Scientist: The target is a fascin domain-containing protein from Fusobacterium ulcerans.

Target sequence: MKIMKEVTVAIAISGGKYLTAVNRGGMGEKENLLSIHTDAKAIGPWEEFSFEKCDDTHVAIKTGSGKYLSIKSNNNTDPGNAFPVHTDAVWIREWERFTLCYLENGKYALRTASGNYVTFVNNGGMSDKYLQLSTDATTITPKEKVQVILVP

Starting minibinder: MPRLSREELLAYIEFFLSSEADDYSRDLAHIIAHNLLDSLRRRAERNGFVDDGFDFDDFDFDGRFSVAKFRRFVRRHRRVLERIASLPD

In silico complex, binder last:
């Protein structure tokens, strides 16, 4: 097995749930509420992500389709606002860069370019009609903590 | 939660013994290292494995992670880690 510049992982949240990029990613801004689920209880192809090093302090989060998680909104040019996360980015710009903030016991928080943290709304498991992730948290609570599980 | 196979565990041990780890991303190496030791710890626990000269807690993940420190830990305990990786899953 060869170890490369990126690592394939599942992102586990509380209650044995996993982050999902619907259709392995590639869903755009109009599908933001439909692009991500947080209720998966098994790791399938949609729950596999690759962390790709951007620089010394940032990673991009690549879906199975090869496109990146992003907080950019095409209808709003202010990257500092809390936007839904979408999965269709083909470039690694400021909106696709995250900091992996190690906390304790194998848990991390994901910090966006605006300095806020990714929140798993209601600790995950939200119905697909509701926002699954938000990006306006200024502090880390249990809803911002994930385990990163290596998928060989 | 997926379990790492014997072959995968041995490959990650070998990665940290090799010079490839010296220039690898610290953040990605941290993820691999934590998953490696967690998987080995769980396998040891399932098998009742005990070794008087070895303690998983001798490596401190809560401090500042260093690939060099982890590589030294793996090198120091290579034989025990490989033995644990070879236990039944």
């Amino acid at each position: 097995m060869k170890i490369m510049k990126e690592v394939t992982v599942a992102i586990a949240i509380s209650g044995g749930k996993y982050l999902t990029a619907v259709n392995r990613g590639g869903m755009g801004e109009k599908e933001n509420l439909l692009s991500i689920h947080t209720d998966a209880k098994a790791i399938g192809p949609w729950e596999e992500f690759s962390f790709e090093k951007c620089d010394d302090t940032h990673v991009a989060i690549k879906t199975g389709s090869g496109k990146y998680l992003s907080i950019k909104s095409n209808n709003n040019t202010d990257p500092g606002n809390a936007f839904p996360v979408h999965t269709d980015a083909v470039w690694i710009r400021e909106w696709e860069r995250f900091t992996l903030c190690y906390l304790e016991n194998g848990k991390y928080a994901l910090r966006t370019a605006s300095g806020n943290y990714v929140t798993f709304v209601n600790n995950g498991g939200m119905s697909d009609k509701y926002l699954q992730l938000s990006t306006d948290a200024t502090t880390i609570t249990p809803k911002e903590k994930v385990q990163v599980i290596l998928v060989p | 939660m997926p379990r790492l196979s014997r072959e995968e565990l041995l490959a990650y041990i070998e990665f940290f013994l090799s010079s490839e780890a010296d220039d690898y991303s610290r953040d990605l190496a941290h993820i691999i290292a934590h998953n490696l030791l967690d998987s080995l710890r769980r396998r040891a626990e399932r098998n009742g494995f005990v070794d008087d000269g070895f303690d998983f807690d001798d490596f401190d993940f809560d401090g500042r992670f260093s690939v060099a420190k982890f590589r030294r830990f793996v090198r120091r305990h290579r034989r025990v880690l490989e033995r644990i990786a070879s236990l039944p899953d």

Colleague: Every structure and binding effect we discuss is computed, not measured.

Scientist: What does P2L+H30I+N35I do? Binder P2 touches target I43 and I149, H30 touches target Y102, and N35 hydrogen-bonds to the backbone of target V148 and L150.

Colleague: It is predicted to bind much more weakly than the start, with no reliable bound structure. Isoleucine cannot make N35's side-chain hydrogen bonds, which may matter, but the changes can't be separated.

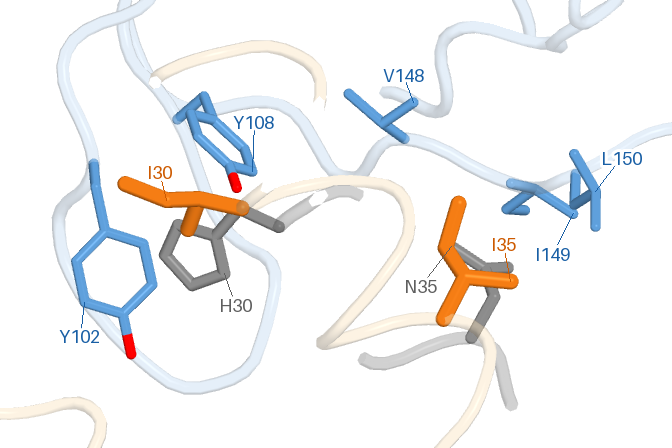
N35I and H30I near target Y102, Y108 and V148–L150, with old side chains gray, new ones orange and target residues blue. Each close-up shows one of several predicted models, with close polar atoms joined by dashes; a bond that most other predictions lack is treated as absent in the text.

Scientist: And E8R+Y12R+D23E? Binder E8 rests against target M1 and P152, Y12 against target M1 and L150, and D23 has no lasting contact.

Colleague: This is predicted to improve binding and becomes the running best. The arginines keep the P152 and L150 contacts but leave M1. E23 forms a salt bridge with target K5, binder D27 gains one with target K53, and binder Y24 shifts onto target K5 and V7. Better charge pairing may help, though no single change can take the credit.

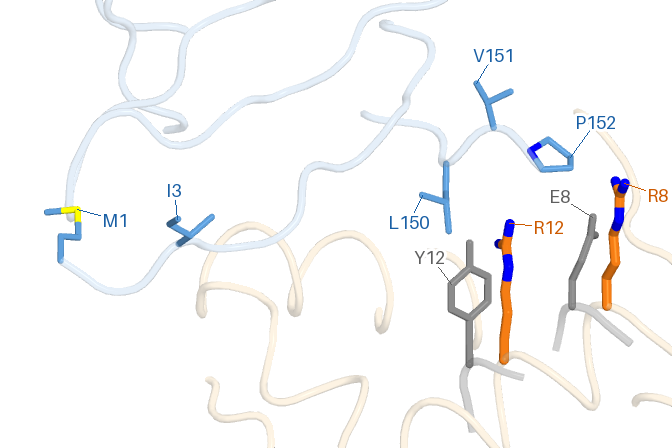
Y12R and E8R near target M1, I3, L150 and P152.

Scientist: With those carried forward, what about F61L? The binder's loop residue F61 only grazes target Y102.

Colleague: Binding is predicted to weaken. Leucine also grazes Y102, and binder H34 moves against that ring, but binder S25 and D27 lose target K53, and binder H30 loses its hydrogen bond to target Y108. The cost may be indirect.

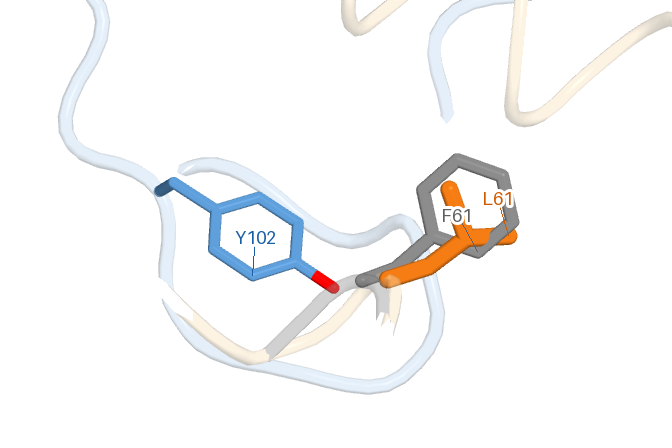
F61L beside target Y102.

Scientist: How does H34T fare? H34, in the binder's third helix, sits against target G106 and hydrogen-bonds to its backbone.

Colleague: It is predicted to be neutral, so the running best stands. Threonine hydrogen-bonds to target Y108 instead, perhaps offsetting the lost contact.

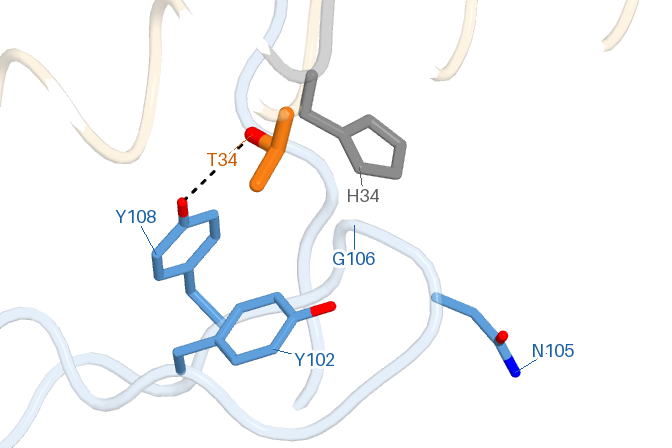
H34T near target G106 and Y108.

Scientist: Take R12L+D27P+D62N. Binder R12 leans on target L150, D27 pairs with target K53, and D62 hydrogen-bonds to target Y102 and touches E104.

Colleague: Predicted binding is about unchanged, and the changes aren't kept. The new side chains only brush the target, while binder H30, H34 and F61 gain packing on target Y108 or Y102. That may compensate for the missing salt bridge and hydrogen bond.

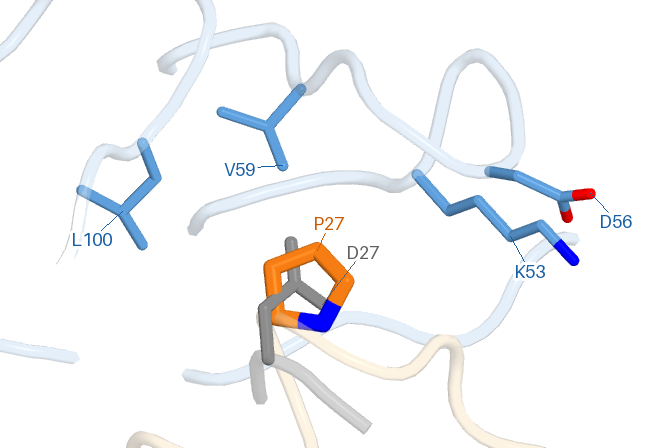
D27P near target K53, D56 and L100.

Scientist: What about H30N? Binder H30 lies against target Y102 and hydrogen-bonds to target Y108.

Colleague: That is predicted to impair binding severely. Asparagine scarcely reaches either tyrosine. It can form hydrogen bonds, but probably lacks the reach and ring surface that histidine offers here.

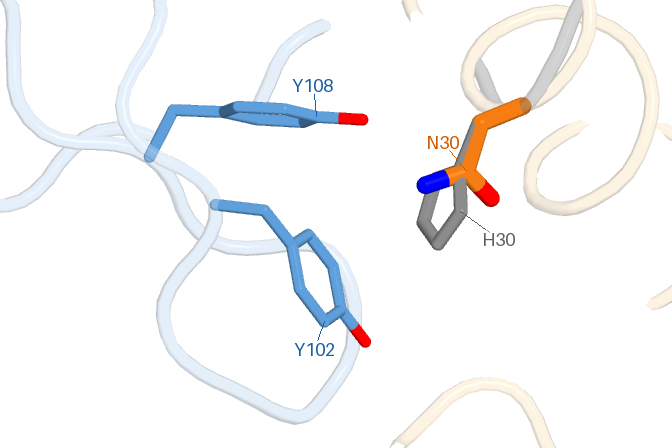
H30N beside target Y102 and Y108.

Scientist: And I31L? Binder I31 nestles against target F51, Y108 and V148.

Colleague: It is predicted to be highly deleterious, and no dependable pose emerges. Leucine is similarly hydrophobic but branches farther from the backbone, so this patch probably selects for shape.

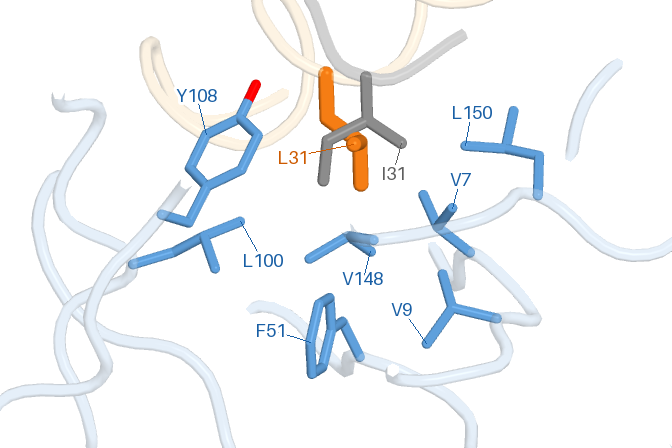
I31L among target F51, Y108 and V148.

Scientist: What does N35D do? Besides bonding to the backbone of target V148 and L150, binder N35 packs against target I149 and L150.

Colleague: The variant is predicted to bind far more weakly. Aspartate keeps only the L150 packing. Asparagine's amide both donates and accepts hydrogen bonds, which suits an exposed strand edge, whereas a carboxylate only accepts and probably pays for burying its charge.

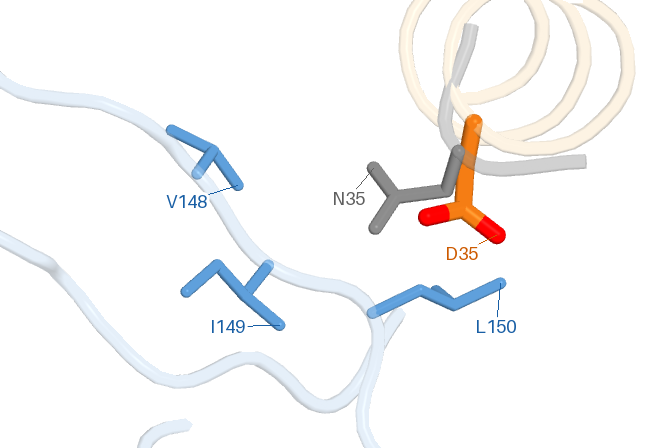
N35D beside target V148, I149 and L150.

Scientist: Consider E23D+H34N+N35V. Binder E23 pairs with target K5, H34 bonds to target G106, and N35 holds that strand edge.

Colleague: Together they are predicted to weaken binding greatly, leaving the pose uncertain. Losing the amide at 35 is a plausible cause, given N35D, though the other changes may contribute.

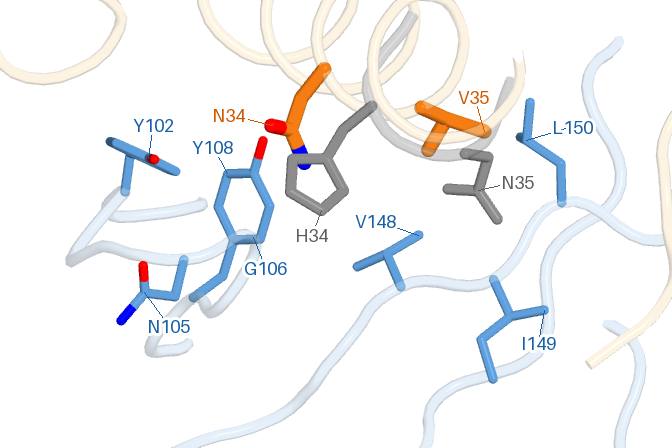
N35V and H34N near target G106, Y108 and V148–L150.

Scientist: How about F61A, at the binder residue that skims target Y102?

Colleague: The predicted effect is neutral, and the running best stays. Alanine makes no persistent contact. Binder H34 trades its bond to target G106 for one to Y102, and binder H30 loses its bond to target Y108. The phenylalanine seems dispensable, and the contacts don't clearly explain why leucine does worse.

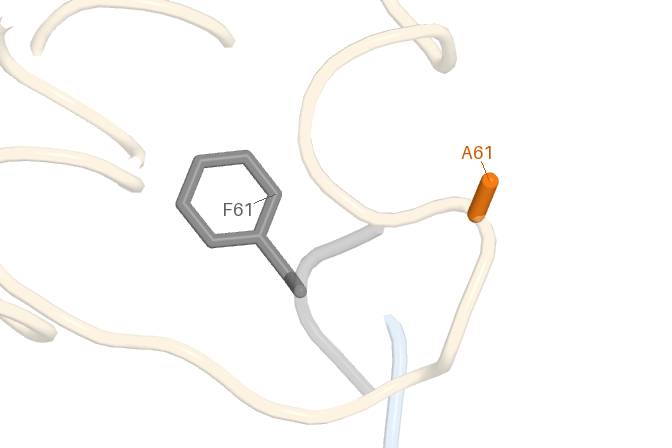
F61A, with the old binder overlaid on the new pose and no target residue near enough to draw.

Scientist: And D22E+S25E+N35Q? Binder D22 brushes target K2, S25 touches target K53, and N35 bonds to the backbone of target V148 and L150.

Colleague: This is predicted to be strongly deleterious, with no trustworthy placement of the binder. Glutamine keeps the amide, but its extra length may misalign it. The glutamates could also be responsible.

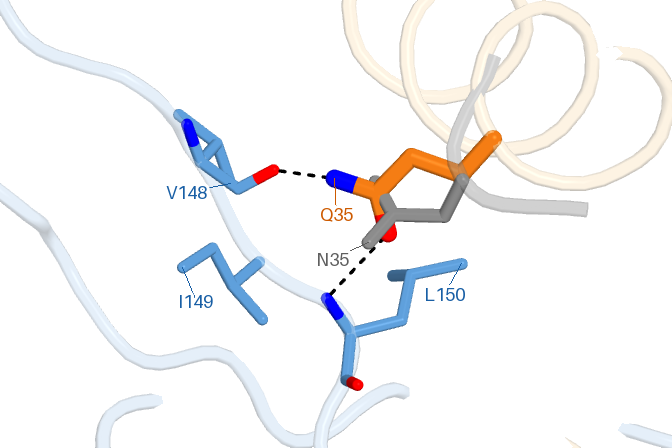
N35Q beside target V148, I149 and L150.

Scientist: What of R12I? R12, in the binder's first helix, rests on target L150.

Colleague: It is predicted to bind about as tightly, so arginine stays. Isoleucine hardly touches L150, but binder L4 moves onto it, and binder R8 swaps packing on target P152 for a hydrogen bond to the V151 backbone. Neighbors seem able to compensate here.

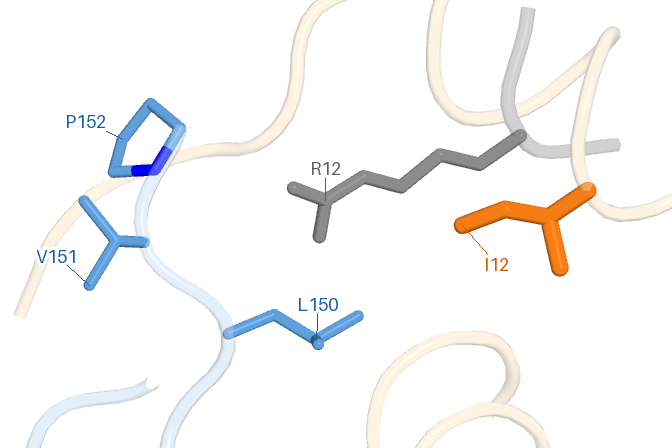
R12I near target L150, V151 and P152.

Scientist: And Y24L? The binder's loop residue Y24 lies across target K5 and V7.

Colleague: Predicted binding is much weaker, and the model finds no convincing pose. A broad ring can cover both valine and the hydrocarbon part of lysine, which leucine probably cannot.

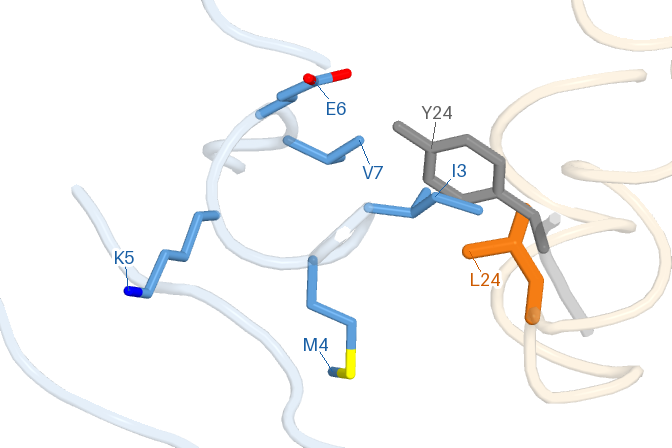
Y24L near target M4, K5 and V7.

Scientist: What does R8Y do? Binder R8 sits against target P152.

Colleague: It is predicted to impair binding markedly. Tyrosine still touches P152, while binder R12 loses target L150. A rigid ring may displace the first helix, but these contacts don't account for so large a drop.

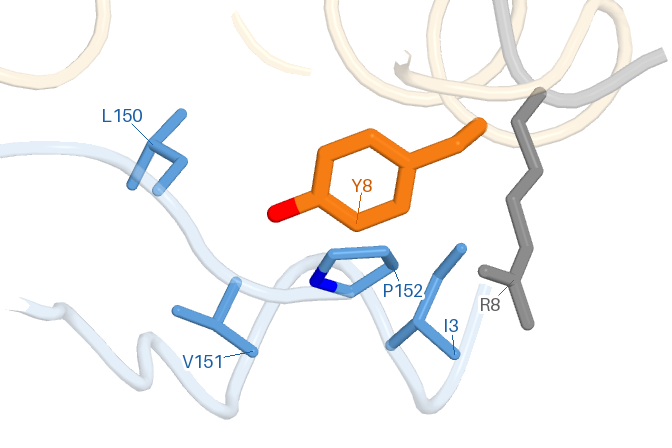
R8Y near target L150, V151 and P152.

Scientist: Take R8H+Y24W+I31V. Binder R8 contacts target P152, Y24 covers target K5 and V7, and I31 meets target F51, Y108 and V148.

Colleague: This variant is predicted to bind much more weakly. Histidine keeps P152 and tryptophan adds contact with target M4, but valine no longer reaches F51. Binder L28 also leaves target V7, and binder D27 loses its salt bridge. An underfilled hydrophobic patch could explain it, though no change is isolated.

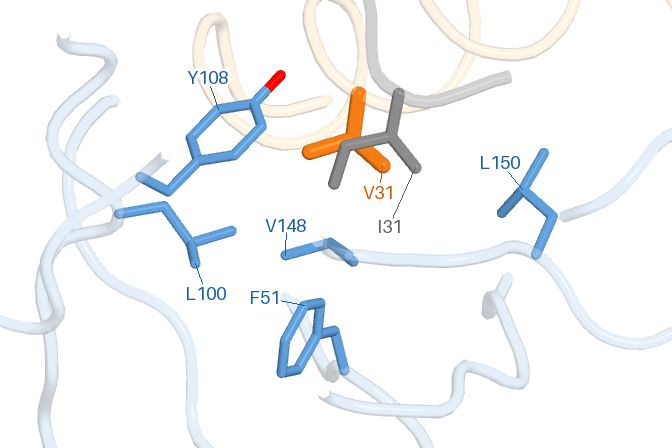
I31V near target F51, Y108 and V148.

Scientist: What about E23R? Binder E23 packs against target K5 and forms a salt bridge with it.

Colleague: It is predicted to be neutral, and glutamate stays. Arginine puts like charges close together, yet still packs against K5, with a hydrogen bond between their backbones. The salt bridge itself apparently adds little.

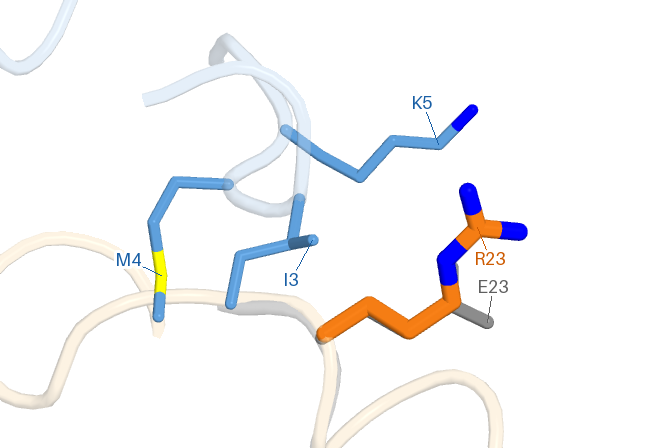
E23R near target I3, M4 and K5.

Scientist: And H34V? Binder H34 touches target G106 and bonds to its backbone.

Colleague: That is predicted to strengthen binding and becomes the running best. Valine packs against G106 without the hydrogen bond. Binder H30, F61 and D27 gain packing on target Y108, Y102 and K53 respectively, while binder I32 leaves target V7. A compact side chain may let the helix settle closer. Similarly shaped threonine is neutral, so a nonpolar surface probably matters too.

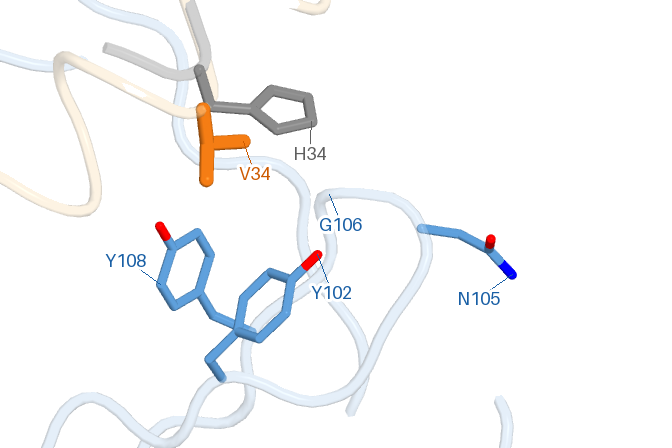
H34V near target Y102, G106 and Y108.

Scientist: Which design is best overall?

Colleague: The one carrying E8R+Y12R+D23E+H34V, which is predicted to bind far more tightly than the start, with a confidently modelled interface.

Its sequence: MPRLSRERLLARIEFFLSSEADEYSRDLAHIIAVNLLDSLRRRAERNGFVDDGFDFDDFDFDGRFSVAKFRRFVRRHRRVLERIASLPD

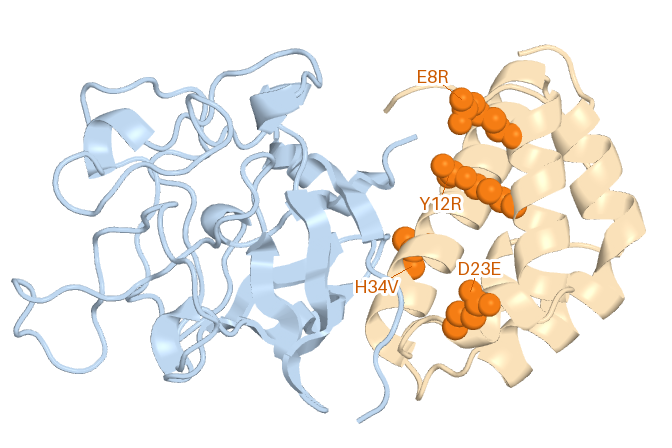
The whole final complex, with the target pale blue, the binder pale orange and side chains that differ from the start as orange spheres.

Scientist: So what does this target want from a binder?

Colleague: The predictions favor a helix fitted closely to the target's strands. Binder position 31 wants isoleucine against target F51, Y108 and V148, flanked by hydrophobic L28 and I32. Position 35 wants asparagine for the backbone of target V148 and L150, and position 30 wants histidine against target Y102 and Y108. A small nonpolar side chain suits position 34, beside target G106, and tyrosine suits position 24, over target K5 and V7.

At the binder's margins, arginine is favored over tyrosine at 8, while 12 and 23 accept quite different side chains, and the salt bridges to target K5 and K53 look negotiable. The predictions argue against leucine at 61 and, above all, against seemingly mild substitutions at the main contacts: leucine at 24 or 31, asparagine at 30 and aspartate at 35.